Designing a minibinder against pyridoxamine 5'-phosphate oxidase

The target is pyridoxamine 5'-phosphate oxidase from Bacillota.

Target sequence: MEKLNYFEAEKEVIDSISKNKLMVLATSFENRVTARTMSIINKGITIFFQTDKNFIKYQQIERNPNVALCIENIQIEGIAKIKGHPYENSFFTDTFKIKHKGSYENYSHLTDEIVIEVEPHFITFWKYNETDRKPYRDFINVRERKAYREYYLKTI

Starting binder: SEEAEEYIAVLDAFLNEANQLDPDDPEFYERYLEDSLDDARVLFELIYEGLSEEDQARITAGYAEFVEEMRQKLREFLEAQAKKKS

Predicted starting complex, target first:
Amino acid sequence: MEKLNYFEAEKEVIDSISKNKLMVLATSFENRVTARTMSIINKGITIFFQTDKNFIKYQQIERNPNVALCIENIQIEGIAKIKGHPYENSFFTDTFKIKHKGSYENYSHLTDEIVIEVEPHFITFWKYNETDRKPYRDFINVRERKAYREYYLKTI
Amino acid sequence: SEEAEEYIAVLDAFLNEANQLDPDDPEFYERYLEDSLDDARVLFELIYEGLSEEDQARITAGYAEFVEEMRQKLREFLEAQAKKKS
């Protein structure tokens, strides 16, 4: 594996996360695992969404904060943190109402709506090299601030 | 537009099925309510930006009404479940 500059690798994955409106969220408690698509925003590597505190996904997070998020070529392991109502967080409201206008208008005012913040600790991100079309995978260890790249096929 | 009308029809179908389900099958009933809310949101996200402003307003209003009814059903269900455990 090739060592990468962490900040450049992090920037690339942040740019890729920012292009997505939706990610699948997996939550669990004991032997029950559930997953569904969430409307997401991000600030740097940190991911946010809102949910109803009466939902299964919220109850699972409350009991087990370990979650996964994924979409296509991005896979995230992280810790979910329960925050306050959407209106208590100006970054959330300002960003969410632009990226998810309809969901903001219909949900963010509701009393039971709660913001969830996901702090990633490990990310896998893959794509094709633009020049030679070879596939590669980046491994981003957020906690240790280390990044590595693996090519599936060796070059000459 | 056809997409806006189809979206409203999907919401009506979800609500109609929720009204016919037996809340005494609690695992399925609860999951159906939450999954229907999540699926309605995802479909909204997929079609909203491609619609006219008029159709955006229509599906926003229809979606708000659907959310209110489905969340009320969920609250009533959870209250009933809490009474059974007491």

Every structure and effect described here comes from computer prediction, and none has been measured.

1. Binder residue T60, in helix 3, makes a backbone hydrogen bond with the target's N106. What happens when T60S removes its methyl group? Result: The mutant ranks higher and becomes the parent, the design on which further substitutions are made. S60 only grazes N106, so the contacts do not explain the gain.

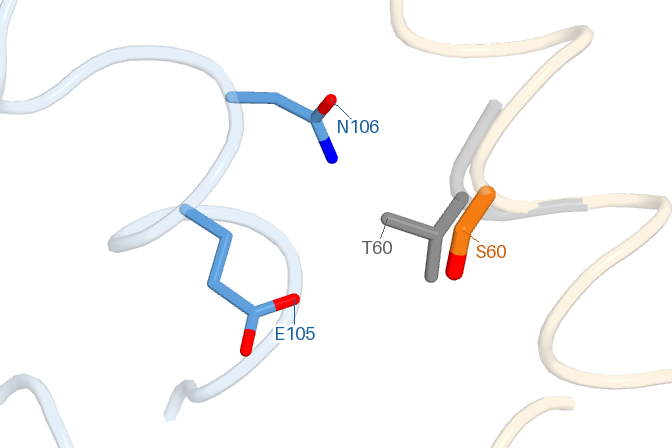
T60S beside target E105 and N106, with the old side chain gray, the new one orange and target residues blue. Throughout, dashed lines are the polar contacts of just the one model drawn; the description keeps to bonds found in a majority of the models.

2. In binder helix 2, R41 hydrogen-bonds to the target's T37 backbone and S39, and lies against its Y107. How does the charge reversal R41E fare? Result: It is predicted to impair binding, and the parent stays. E41 keeps the Y107 contact but bonds to target S103 instead, while binder E45 loses its bond to S39. A second carboxylate near E45 probably disturbs this polar network.

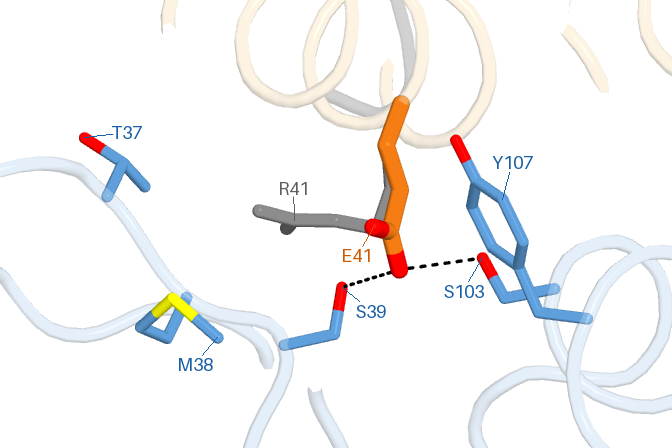
R41E with target T37, M38, S39, S103 and Y107.

3. What if the same arginine becomes a shorter acid, R41D, alongside F28L in helix 2 and A57E in helix 3, where neither original residue steadily touches the target? Result: This mutant is a poorer predicted binder and is dropped. L28 and E57 also make no lasting contact. D41 bonds to target S39 and S103, and binder E45 again loses S39. The resemblance to R41E suggests that position 41 is responsible, though the other substitutions may contribute.

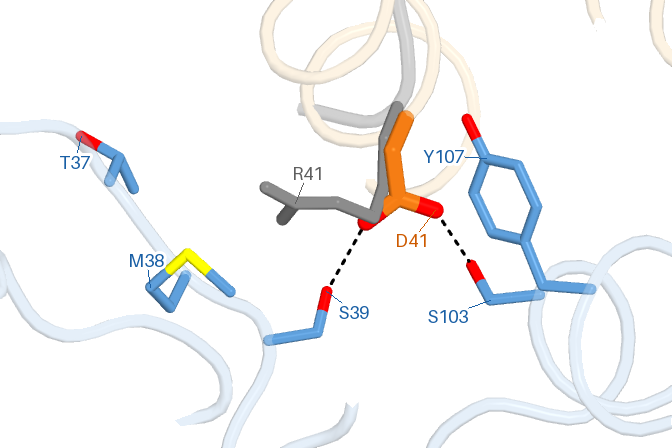
R41D with target T37, M38, S39, S103 and Y107.

4. The binder's E45, in helix 2, hydrogen-bonds to target S39, H100 and S103 and rests against H100. Does E45D, with the same charge and one methylene fewer, do the same job? Result: The substitution is predicted to be deleterious and is not kept. D45 holds S39 and S103 but loses H100, and binder R41 leaves target T37 and S39 for a salt bridge with E113. Glutamate's length seems to matter for the arrangement of both binder residues.

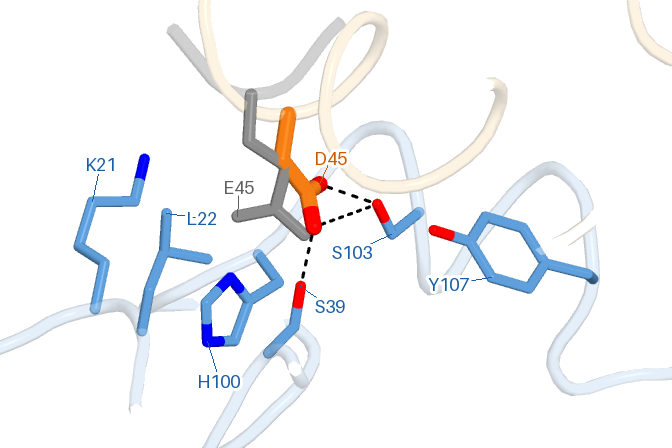
E45D with target K21, L22, S39, H100, S103 and Y107.

5. Binder E30 lies against target I56, R31 touches target T34 and sits near the like-charged R32, and R41 bonds to T37 and S39. What do the hydrophobic substitutions E30I, R31V and R41F do to helix 2's face? Result: They are predicted to destabilize the complex severely, and the parent is retained. No reliable binding pose emerges. Losing arginine's hydrogen bonds is a plausible cause, but the effects cannot be separated.

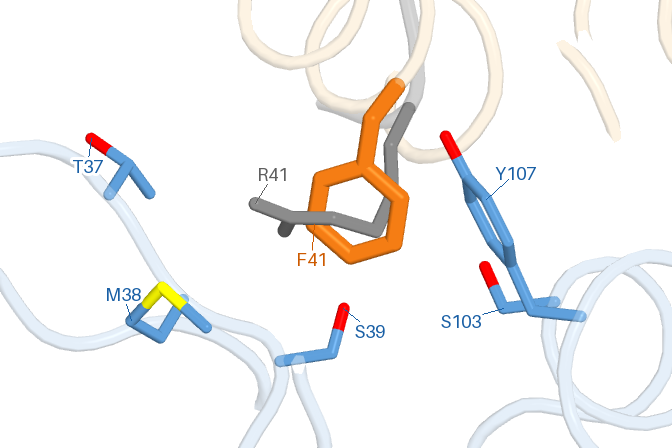
R41F with target T37, M38, S39, S103 and Y107.

6. Binder E27, in helix 2, has no persistent contact with the target. Does E27R make a difference? Result: The mutant ranks lower and is set aside. R27 lies against the target's R32, so repulsion between positive charges is the likely cost. Farther away, binder R71 loses its contact with target L110.

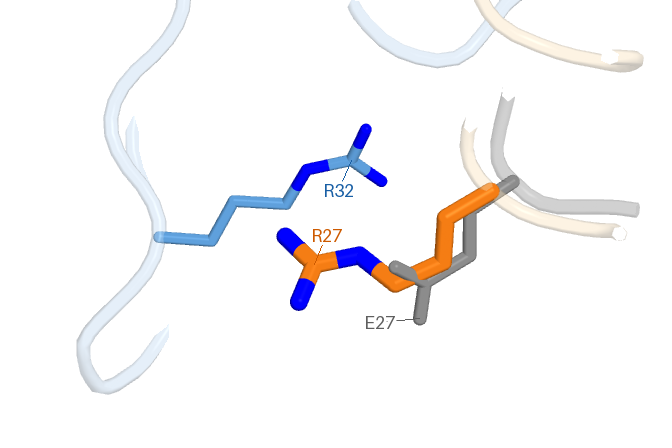
E27R with target R32.

7. In binder helix 3, R71 forms salt bridges with target D52 and E113 and packs against D52, Y107 and L110. What follows from R71K? Result: The change is predicted to be neutral, so the parent keeps its arginine. K71 preserves the salt bridges but gives up Y107 and L110. This suggests that a positive charge reaching the target's acids matters more than the extra packing.

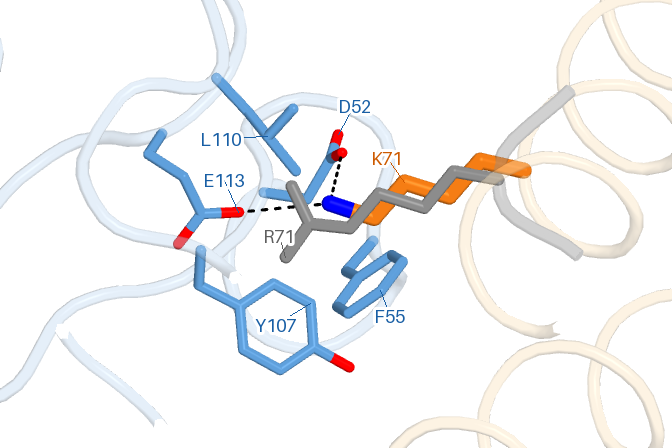
R71K with target D52, F55, Y107, L110 and E113.

8. Binder E34, in helix 2, lies against target F55 and I56, bonds to the backbone of I56 and K57, and forms a salt bridge with K57. How does E34V fare together with R41I and R71H, which replace the arginines facing target S39 and D52? Result: The mutant is a far poorer predicted binder and is discarded. The prediction settles on no dependable pose. Removing charged anchors across the interface probably explains this, though no single substitution can be blamed.

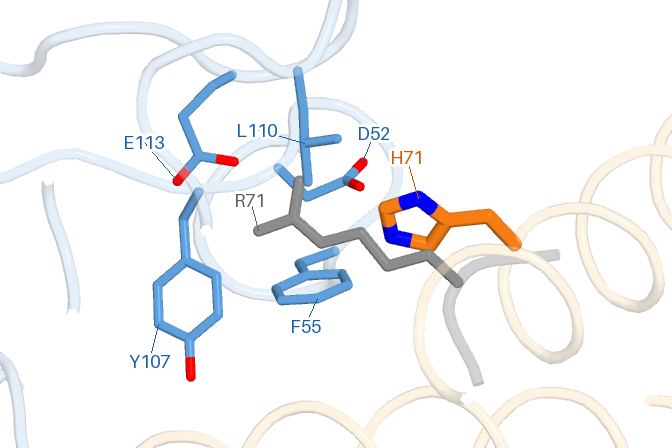
R71H with target D52, F55, Y107, L110 and E113.

9. Binder R31 touches target T34 near the positive R32, E49 in helix 2 forms a salt bridge with target K21, and Y63 in helix 3 rests on target N106 and Y107. What is the combined effect of R31Q, E49D and Y63H? Result: They are predicted to improve binding, and all three enter the parent. Q31 brushes R32 and I56, D49 keeps the salt bridge, and H63 keeps the packing while hydrogen-bonding to Y107. Relief of repulsion or the histidine's bond could each help, but neither is tested alone.

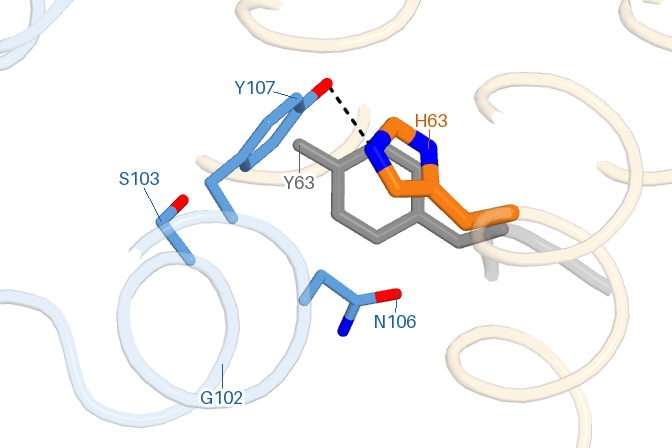
Y63H with target G102, S103, N106 and Y107.

10. Binder E34 grips the target's F55 to K57 stretch, L37 leans on F55, and E45 pairs with target K21, packs against L22 and bonds to S39, H100 and S103. How do E34A, L37M and E45M together affect the complex? Result: They are predicted to be strongly deleterious, and none is kept. The binder shifts: A34 barely reaches N54 and F55, M37 stays on F55, and M45 lies against L22, T37, M38 and S39. Nonpolar contact apparently cannot replace the glutamates' bonds, although individual contributions are unresolved.

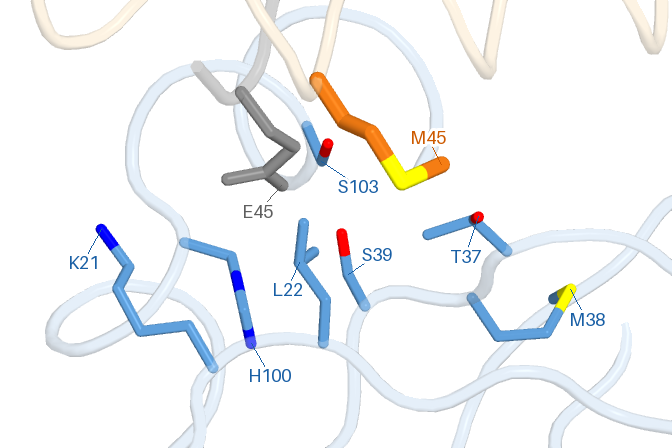
E45M with target K21, L22, T37, M38, S39, H100 and S103.

11. Binder V67, in helix 3, sits against the target's Y107. What does one more carbon, V67I, do here? Result: The substitution is predicted to stabilize the complex, and this mutant becomes the parent. I67 still packs against Y107. Binder S60 gains a backbone hydrogen bond with target N106, while H63 loses its packing there. The larger side chain may fit the tyrosine more snugly and adjust how the helix sits.

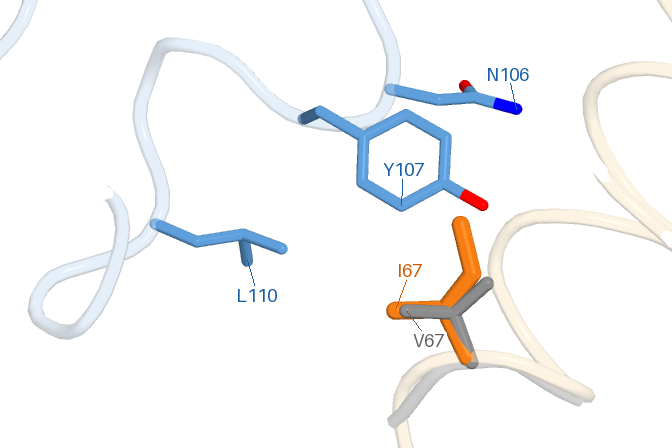
V67I with target N106, Y107 and L110.

12. What happens when E45A alone removes the binder carboxylate that engages target K21, S39, H100 and S103? Result: The mutant ranks far lower, leaving the parent in place. A45 scarcely touches S39 and S103. Binder R41 abandons target T37 and M38 for E113, and binder D38 loses its contact with target R36. E45 thus appears both to anchor the binder and to support its neighbors' contacts.

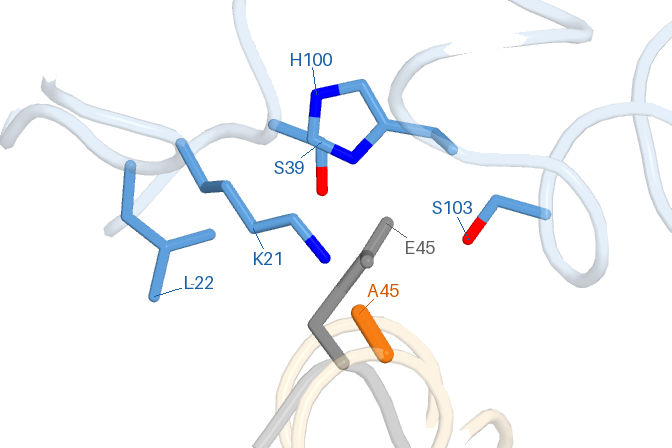
E45A with target K21, L22, S39, H100 and S103.

13. The parent has changed since E45D was first tried, and its E45 now also reaches target K21 and L22. How does E45D fare in this setting? Result: It is predicted to impair binding greatly and is again rejected. D45 bonds to S39, H100 and S103, but the K21 salt bridge gives way to a backbone hydrogen bond and the L22 packing disappears. Binder R41 again leaves T37 and S39 for target E113. The shorter acid seemingly cannot serve these partners without upsetting the surrounding geometry.

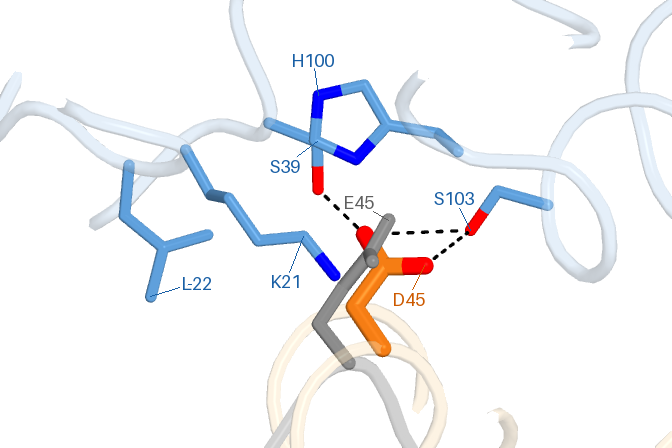
E45D with target K21, L22, S39, H100 and S103.

14. Binder E34 holds target F55, I56 and K57, Y48 in helix 2 covers target G102, and A64 in helix 3 lightly touches target N106. What comes of E34Y, Y48L and A64N? Result: A large destabilization of the complex is predicted, so the parent stands. The binder moves, with Y34 resting on target N54, L48 hardly meeting G102, and N64 bonding to N106. Losing the glutamate's hold on K57 is a plausible cause, but E34 is not changed in isolation.

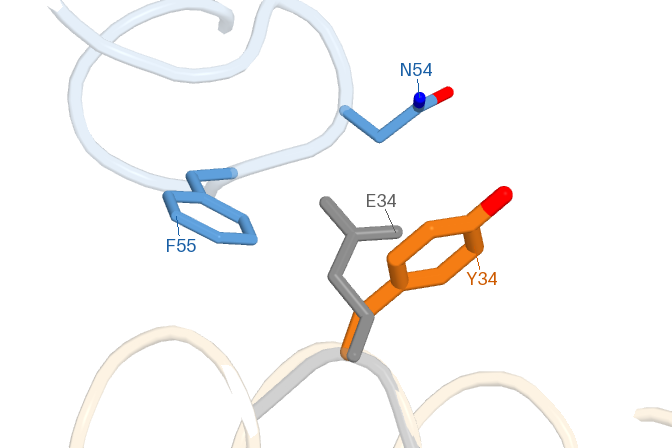
E34Y with target N54 and F55, the parent overlaid on the mutant's pose.

15. Binder Q31 now hydrogen-bonds to the target's R32. What does adding a negative charge through Q31E do? Result: The mutant ranks about level with the parent, which keeps Q31. E31 forms a salt bridge with R32. Perhaps the extra attraction is offset by the cost of partly stripping water from the charges.

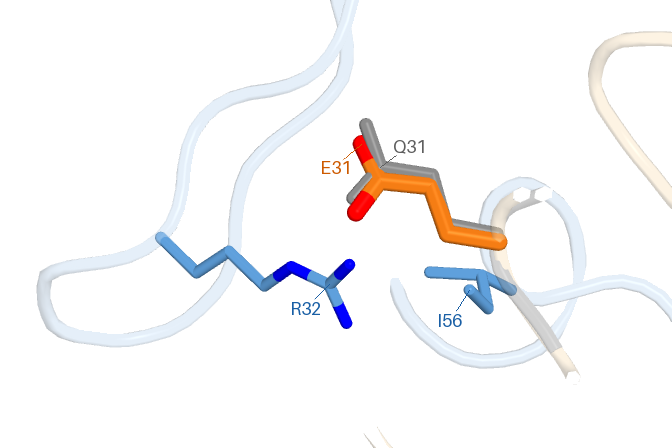
Q31E with target R32 and I56.

16. R71Y puts an aromatic ring in place of the binder arginine that pairs with target D52 and E113 and touches Y107 and L110. How does it compare? Result: It is predicted to be highly deleterious and is not adopted. Y71 packs against D52, F55 and L110 but forms no salt bridges, and binder R41 turns from T37, M38 and S39 toward E113. Since lysine is tolerated here, the missing positive charge is the likely cause.

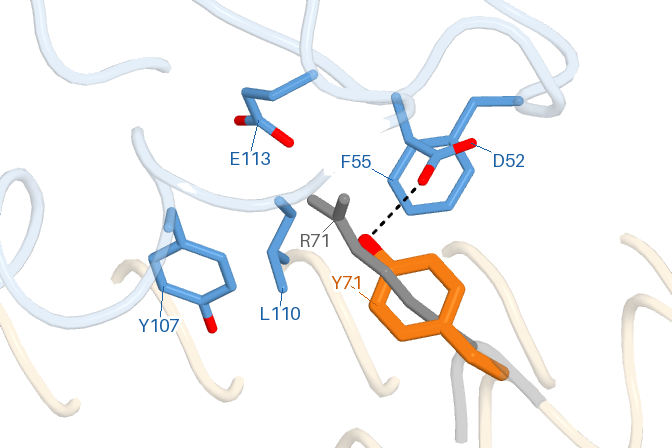
R71Y with target D52, F55, Y107, L110 and E113.

The best design overall is mutant 11, carrying R31Q, E49D, T60S, Y63H and V67I. It is a far better predicted binder than the starting design, and its interface is modelled with confidence.

Final binder: SEEAEEYIAVLDAFLNEANQLDPDDPEFYEQYLEDSLDDARVLFELIYDGLSEEDQARISAGHAEFIEEMRQKLREFLEAQAKKKS

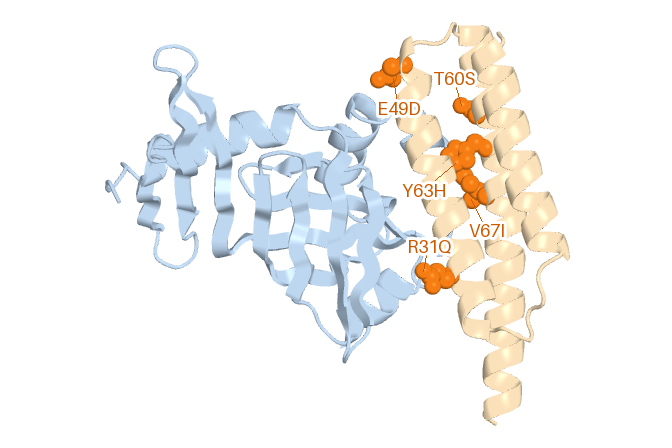
The final complex, with the target pale blue, the binder pale orange and side chains that differ from the start as orange spheres.

What does this target want from a binder? The predictions favor charged anchors of suitable length. Position 45 calls for glutamate, reaching target K21, S39, H100 and S103. Position 41 favors arginine, bonded to target T37 and S39, and position 71 needs a long positive side chain, arginine or lysine, for target D52 and E113. Glutamate at 34 also looks important for holding target I56 and K57, although that evidence comes only from combined substitutions.

Around these anchors, the predictions favor isoleucine over valine at binder position 67, against target Y107, and serine over threonine at 60. Histidine at 63 and aspartate at 49 are compatible, but their separate value is unknown. Near target R32, glutamine and glutamate serve about equally at binder position 31. The predictions argue against placing a positive charge beside that arginine, putting an acid at 41, shortening E45, or trading the charged anchors for hydrophobic or aromatic side chains.